Designing an antibody Fv against a C. elegans ubiquitin-like domain

A lysine on a beta strand, with a tyrosine beside it, marked the site in this run. The target was the ubiquitin-like domain of the Caenorhabditis elegans ubiquitin-like protein 1-ribosomal protein eS31 fusion protein. All structures and outcomes here were computed, not measured.

Target: MVFVKTLHRTLFLEVAANEDVLSIKQKIEAAEGIPAEEQRLCYAGRQLEDSDCGIDSEATIYVNLELLGG

Starting Fv: VH: QVQLVQSGAEVKKPGASVKVSCKGSGYTFTNHDIHWVRQAPGQRLEWIGEIIPFYRAARYNQKFKGRVTLTVDISASTAYMELSSLRSEDTAVYYCARDGDKGGGPFIWGQGTLVTVSS VL: DVVMTQSPLSLPVTPGEPASISCRSSQSLKASKDFNALNWYLQKPGQSPQLLIYGGSKRYSGVPDRFSGSGSGTDFTLKISRVEAEDVGVYYCMQILQAPFTFGQGTKVEIK

Here is the predicted structure of the unmutated complex.
């Protein structure tokens, strides 16, 4: 399970131990309606890439949206 | 070592405002959120709100209905709580608390700031 | 708002004996299969609160193993297997499922 922070609430998201970031984005889309391709996920000051995996259990992930020039 | 150090005790009159600071050290300030919690004498702990440095945005307990403002100075690694239109029932110890590496909610607490509101 | 109810509110204990504190929420705090959005704190006399248990049952780093948390959904228990003199203070449960986050009334544990 990870904590997903958005601008207005915290989601408690069930994740598998080796789940990749793209799969996490898809779960966030199902819960919040934010298209996965528009999501930028940040963990411990780093932006996560879609192929990353092994996110720590109970990690806090921040959702940001694609910015101009980004 | 992660620490939160708060500003000193304050004595205020009804109708005034108070601003309490909370300086974080030992971690990257934008990676964690700061909760504000108060405790009036003999009362339970009461959540005031949360500042989210990543978004530069706050979430509030509606009980405080626009009397509280939470802000952050990222360059100084400091969070602030300002409470306006003070009443005697606002007399309390005010705490800041950082969330944990492994989950939400208050994990690491500041030392507390006593705010006394008296005529 | 989620209402948190603790019992007992006062708990006199003999050193070396077990103690048990109940916390009930007005709605389920189950956030995932193995995580409940409930924390336990101890506030020793004159001190800030300190975290004991998070996630309903997970012991925070440095907390002695005589402290344990159990329960799920709406009913939670903090147990101290053998109370020591340093364990006196007020114990609070707190829900972190939804804002406003709320605390129980507190349980004052003292040596009798």
């Amino acid at each position: 399970m990870v904590f997903v922070k958005t601008l207005h609430r915290t989601l408690f998201l069930e994740v598998a131990a080796n789940e990749d970031v793209l799969s996490i984005k898809q779960k966030i889309e199902a819960a919040e309606g934010i298209p996965a391709e528009e999501q930028r996920l940040c963990y411990a000051g780093r932006q996560l890439e879609d192929s990353d995996c092994g996110i720590d259990s109970e990690a806090t992930i921040y959702v940001n949206l694609e910015l101009l020039g980004g | 070592q992660v620490q939160l150090v708060q500003s000193g005790a304050e004595v205020k009159k009804p109708g005034a405002s108070v601003k309490v600071s909370c300086k974080g050290s030992g971690y990257t300030f934008t990676n964690h959120d700061i909760h504000w919690v108060r405790q009036a004498p003999g009362q339970r702990l009461e959540w005031i709100g949360e500042i989210i440095p990543f978004y530069r945005a706050a979430r509030y307990n509606q009980k405080f209905k626009g009397r509280v403002t939470l802000t952050v100075d990222i360059s100084a690694s400091t969070a602030y709580m300002e409470l306006s239109s003070l009443r005697s029932e606002d007399t309390a110890v005010y705490y800041c608390a950082r969330d944990g590496d492994k989950g939400g909610g208050p994990f690491i607490w500041g030392q507390g700031t006593l705010v006394t509101v008296s005529s | 708002d989620v209402v948190m109810t603790q019992s007992p509110l006062s708990l006199p204990v003999t050193p070396g004996e077990p103690a048990s504190i109940s916390c009930r929420s007005s709605q389920s705090l189950k956030a995932s299969k193995d995580f409940n959005a409930l924390n336990w704190y101890l506030q020793k006399p004159g001190q800030s609160p300190q975290l004991l248990i998070y996630g309903g049952s997970k012991r925070y780093s440095g907390v002695p193993d005589r402290f344990s948390g159990s329960g799920s959904g709406t009913d939670f228990t903090l147990k101290i297997s053998r109370v020591e003199a340093e364990d006196v203070g007020v114990y609070y449960c707190m829900q972190i499922l939804q804002a406003p986050f709320t605390f129980g009334q507190g349980t004052k544990v003292e040596i009798k």

H: and L: mark the binder's heavy and light chains, numbered sequentially rather than by an antibody scheme. Unprefixed residues belong to the target.

With H:N31F in CDR-H1 and L:F35Y in CDR-L1, predicted binding rose above that of the start. H:Phe31 traded a hydrogen bond to the Gly45 backbone for packing against Gly45, while still touching Ala44. L:Tyr35 kept the old ring's contacts with Met1, Phe3, Phe12 and Glu58, though L:Ser32 lost its hydrogen bond to Glu14. Extra packing may have helped, but neither substitution was tested alone. This variant became the current lead.

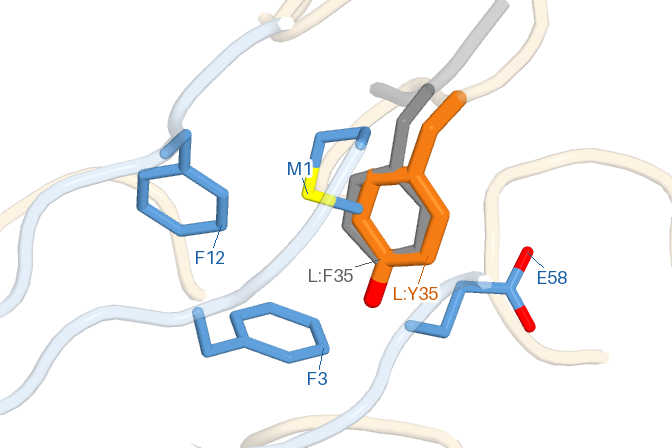
L:F35Y with Met1, Phe3, Phe12 and Glu58, showing the old side chain in gray, the new in orange and target residues in blue. Dashes in these pictures mark polar contacts in a single prediction; some don't hold up in repeat predictions, and the text doesn't count them.

The variant with H:D33G in CDR-H1 and L:L97F in CDR-L3 was predicted to bind more weakly than the current lead. H:Asp33 had formed a salt bridge with Lys5 and a hydrogen bond to Tyr62; glycine offered only a backbone bond to Tyr62. H:Asp99 picked up Lys5, but H:Phe54 and H:Tyr55 stopped packing against Tyr62. Since L:Phe97 still met Phe12, the missing aspartate seemed the likelier cause. Neither substitution was kept.

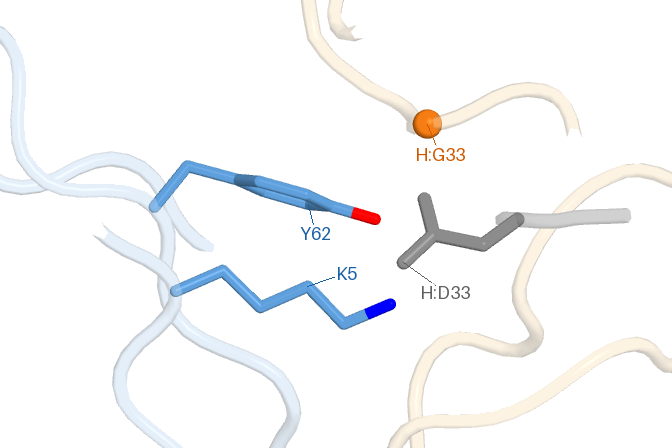
H:D33G with Lys5 and Tyr62.

As a result of H:Y55N in CDR-H2 and L:L97V, predicted affinity decreased sharply, and the lead stood. No reliable complex emerged. H:Tyr55 had lain against Thr6, Leu7, Tyr62 and Val63 and hydrogen-bonded to the Lys5 and Val63 backbone, while L:Leu97 had touched Phe12. The smaller replacements probably covered these surfaces poorly.

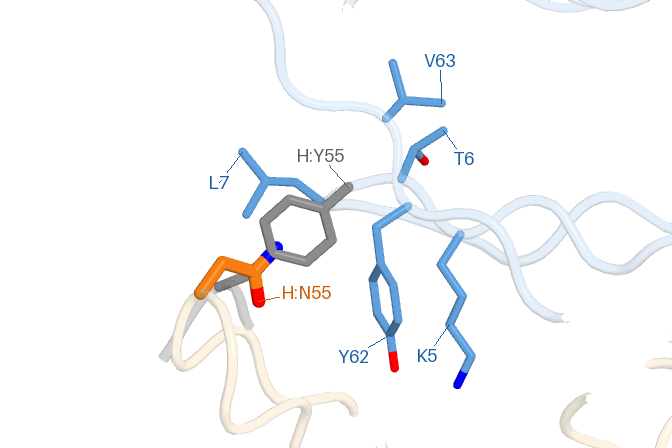
H:Y55N laid onto the earlier pose, with Lys5, Thr6, Leu7, Tyr62 and Val63.

Compared with the current lead, H:D33M, H:F54W, H:Y55F and L:Y35M produced much looser modelled binding and were discarded. The binder could not be placed with confidence. Methionine removed a charge partner of Lys5 in one chain and an aromatic ring in the other, and tryptophan may have crowded the spot H:Phe54 had filled against Cys42, Tyr62 and Asn64. The individual effects could not be separated.

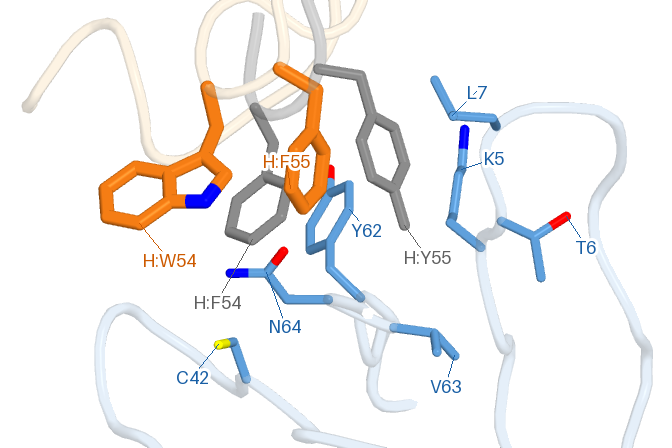
H:Y55F and H:F54W laid onto the earlier pose, with Lys5, Thr6, Leu7, Cys42, Tyr62, Val63 and Asn64.

The prediction for H:F31L, H:K102H, L:A31W and L:L97Y was strongly affinity-reducing, so the lead was unchanged. H:Phe31 had covered Ala44 and Gly45, and H:Lys102 in CDR-H3 had only grazed the target. L:Ala31 and L:Leu97 had both touched Phe12, where large rings might have competed for room, but without a dependable structure that remained a guess.

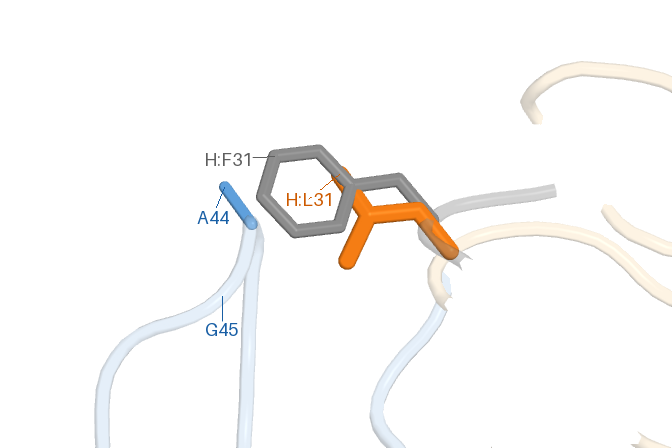
H:F31L with Ala44 and Gly45.

Given H:F31I and H:Y55F, predicted binding rose. H:Ile31 kept Ala44 but let go of Gly45. H:Phe55 gave up the tyrosine's hydrogen bonds, retained its packing and added contact with Lys5. Nearby, H:Arg59 left the like charge of Lys5 and bonded to the Thr6 and Arg9 backbone, while H:Lys102 reached Asp56. That rearrangement plausibly outweighed the lost hydroxyl. Both substitutions entered the lead.

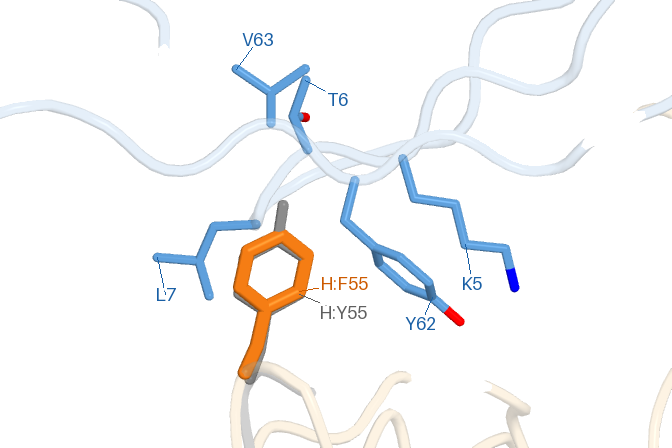
H:Y55F with Lys5, Thr6, Leu7, Tyr62 and Val63.

For the H:F55G and H:R59Q variant, computed binding was far weaker than the current lead's, and it was dropped. No trustworthy binding mode was found. Glycine deleted the ring lying against Leu7 and Tyr62, and the shorter, neutral glutamine probably could not reproduce arginine's hydrogen bonds to Thr6, Arg9 and Thr10.

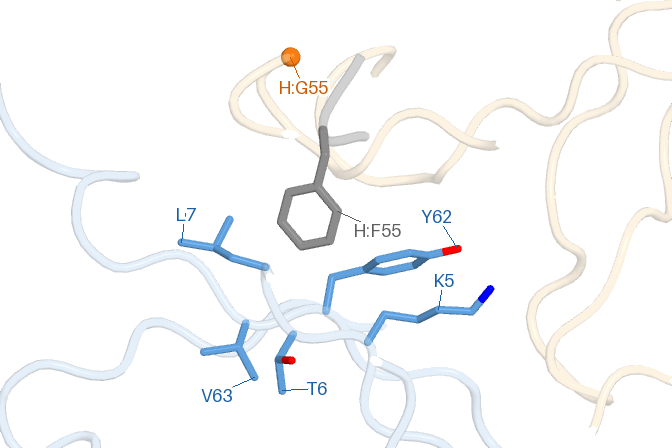
H:F55G with Lys5, Thr6, Leu7, Tyr62 and Val63.

Following H:I31L, H:G103I, L:K33Y and L:Y35T, expected affinity decreased steeply. H:Leu31 still met Ala44, and L:Tyr33 brushed Glu14 as lysine had. However, H:Ile103 lost the glycine's backbone-to-backbone hydrogen bond with Glu58, and L:Thr35 kept only Met1, abandoning Phe3, Phe12 and Glu58. H:Arg59 also lost its bonds to the target backbone. These losses offered the likeliest explanation, and nothing was carried forward.

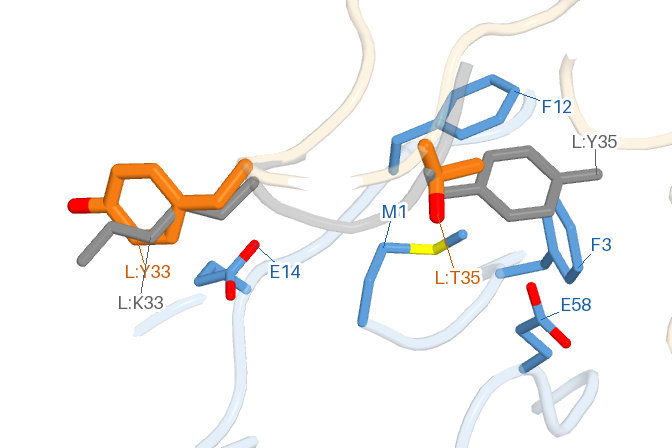
L:Y35T and L:K33Y with Met1, Phe3, Phe12, Glu14 and Glu58.

Together, H:I31N, H:F54Y, H:F55Y and L:A31V produced much looser predicted binding than the current lead, which stayed. H:Asn31 regained its Gly45 bond, H:Tyr54 kept the phenylalanine's partners, and L:Val31 added Met1. H:Tyr55 recovered its hydrogen bonds but packed only against Thr6 and Leu7. H:Arg59 left the backbone and returned toward Lys5, and H:Gly103 released Glu58. The hydroxyl at H:55 may have cost more in its surroundings than it earned.

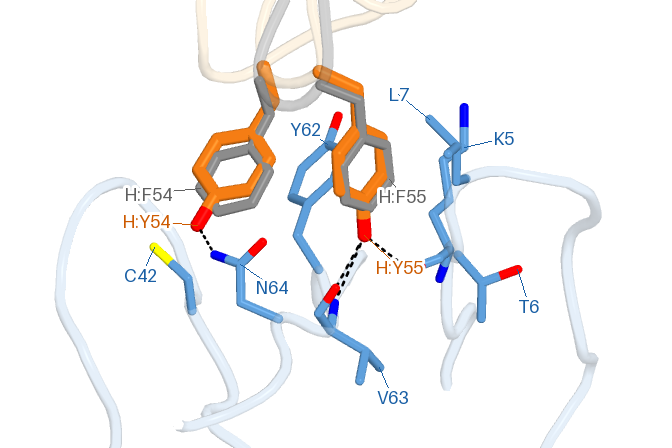
H:F55Y and H:F54Y with Lys5, Thr6, Leu7, Cys42, Tyr62, Val63 and Asn64.

H:G103F with L:Y35V was computed to be severely affinity-reducing and was set aside. The docking was uncertain, leaving only the old contacts as clues. A bulky residue may have distorted CDR-H3 where glycine met the Glu58 backbone, and valine was probably too short to span Met1, Phe3 and Phe12.

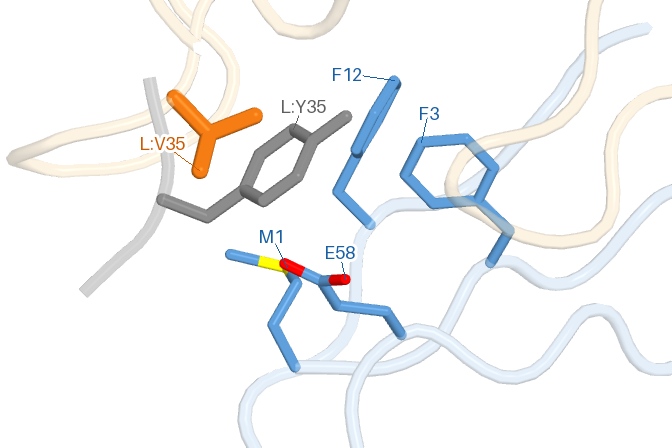
L:Y35V with Met1, Phe3, Phe12 and Glu58.

With H:E50Q in CDR-H2 and L:A31F, modelled binding dropped a long way, and the lead remained. The amide removed a charge that had paired with Lys5, while phenylalanine put a large ring where a methyl group had met Phe12. Either could have hurt, and there was no convincing complex to distinguish them.

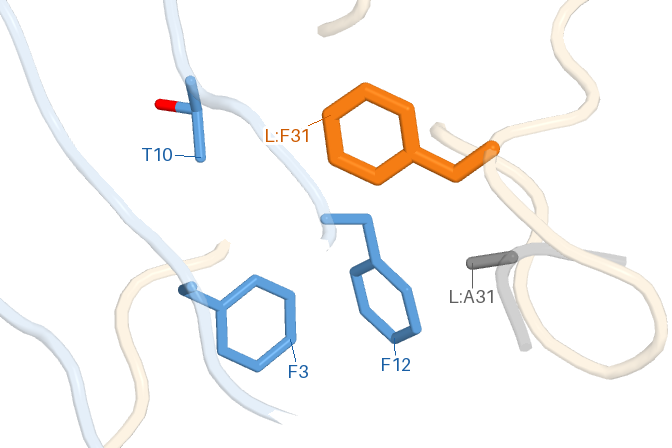
L:A31F with Phe3, Thr10 and Phe12.

The H:F54Q and H:R59E variant was predicted to bind far more weakly than the current lead and was not kept. Its position on the target was unresolved. Glutamine removed the aromatic face against Cys42, Tyr62 and Asn64, and glutamate could not donate hydrogen bonds as arginine had, so CDR-H2 probably lost much of its grip.

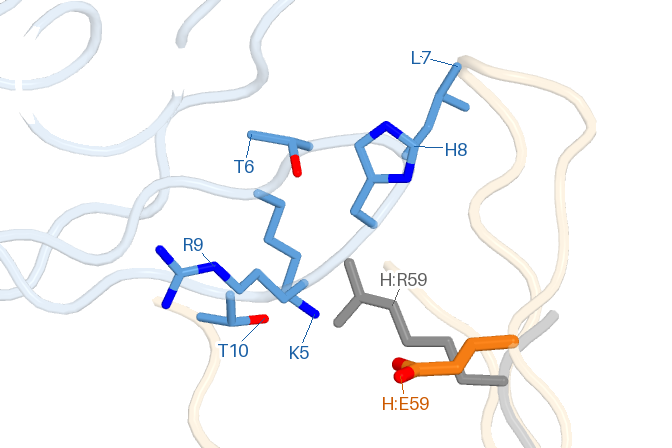
H:R59E with Lys5, Thr6, Leu7, His8, Arg9 and Thr10.

As a result of H:D99E in CDR-H3, predicted affinity increased. The aspartate had scarcely reached Lys5, whereas glutamate formed a salt bridge with it, joining H:Asp33 and H:Glu50. The H:Ile31 backbone also gained a hydrogen bond to Tyr62. An extra methylene apparently brought the same charge within range. This became the current lead.

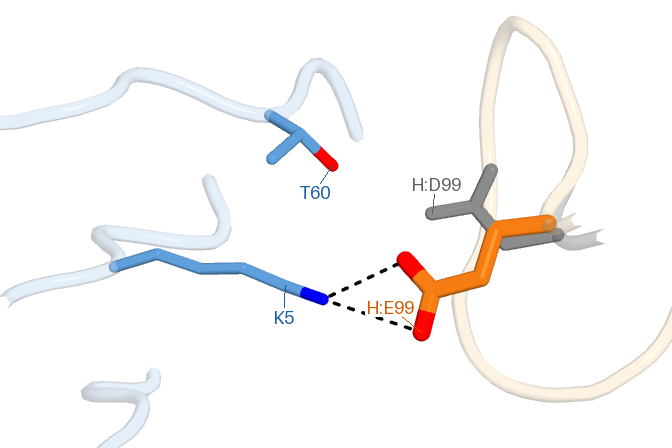
H:D99E with Lys5 and Thr60.

Against that lead, H:I31L, H:D33Q, H:F54H and H:G103W produced far looser computed binding and were rejected. No credible pose resulted. Likely costs included neutralizing a partner of Lys5, putting a smaller, more polar ring against Tyr62, and forcing tryptophan into the glycine position beside Glu58.

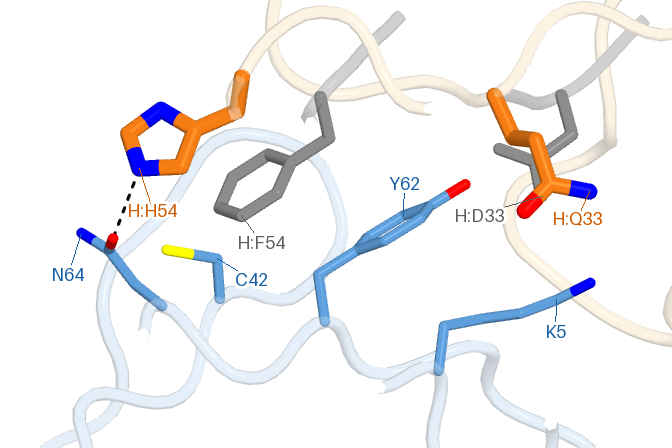
H:F54H and H:D33Q with Lys5, Cys42, Tyr62 and Asn64.

L:K58H in CDR-L2 was predicted to be strongly affinity-reducing. The lysine had packed against the target's Glu58 and formed a salt bridge with it; histidine, shorter and mostly neutral, made only glancing contact. The H:Ile31 bond to Tyr62 and the H:Lys102 contact with Asp56 also disappeared, suggesting that the salt bridge helped seat the whole Fv. Lysine was retained.

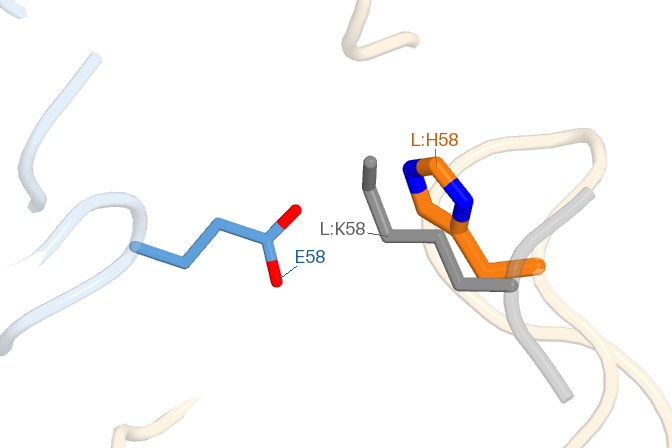
L:K58H with the target's Glu58.

Given H:I31N, L:Y54E, L:Q98D and L:F101L, predicted binding rose. H:Asn31 kept the Ala44 and Tyr62 contacts and restored the hydrogen bond to the Gly45 backbone. The CDR-L3 positions L:98 and L:101 had no consistent target contact before or after. In the framework, L:Glu54 put a like charge near Glu58, which tyrosine had only skimmed. Apart from the restored bond, the contacts did little to explain the gain. All four substitutions were kept.

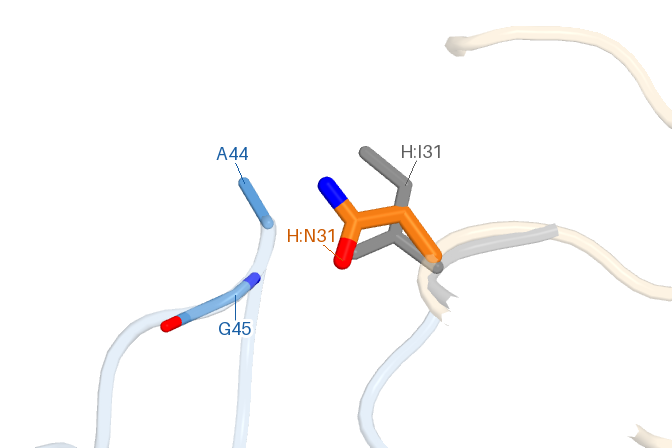
H:I31N with Ala44 and Gly45.

That variant was the best overall, predicted to bind far better than the start and with a confidently modelled interface. It carried H:Y55F, H:D99E, L:F35Y, L:Y54E, L:Q98D and L:F101L, with H:31 back at its original asparagine.

Final Fv: VH: QVQLVQSGAEVKKPGASVKVSCKGSGYTFTNHDIHWVRQAPGQRLEWIGEIIPFFRAARYNQKFKGRVTLTVDISASTAYMELSSLRSEDTAVYYCAREGDKGGGPFIWGQGTLVTVSS VL: DVVMTQSPLSLPVTPGEPASISCRSSQSLKASKDYNALNWYLQKPGQSPQLLIEGGSKRYSGVPDRFSGSGSGTDFTLKISRVEAEDVGVYYCMQILDAPLTFGQGTKVEIK

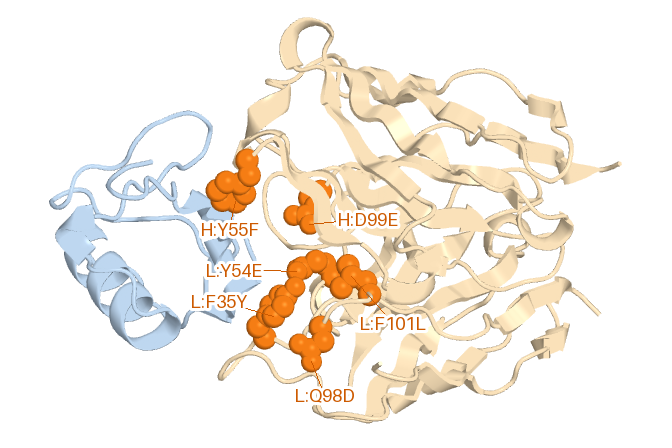
The final complex, with the target in pale blue, the binder in pale orange and side chains that differ from the start as orange spheres.

Overall, the predictions favored surrounding Lys5 with carboxylates from H:Asp33, H:Glu50 and H:Glu99, and meeting Glu58 with a long positive side chain, L:Lys58. The evidence was cleanest at H:99 and L:58, which were changed alone. Combined substitutions pointed toward phenylalanines at H:54 and H:55 around Tyr62, arginine at H:59 for the Thr6 to Thr10 stretch, glycine at H:103, and an aromatic ring at L:35 across Met1, Phe3 and Phe12. H:31 was more permissive, with asparagine, phenylalanine and isoleucine each appearing in a lead. The predictions disfavored neutralizing the salt bridges, shrinking the interface rings, and adding bulk at H:103 or at L:31 beside Phe12.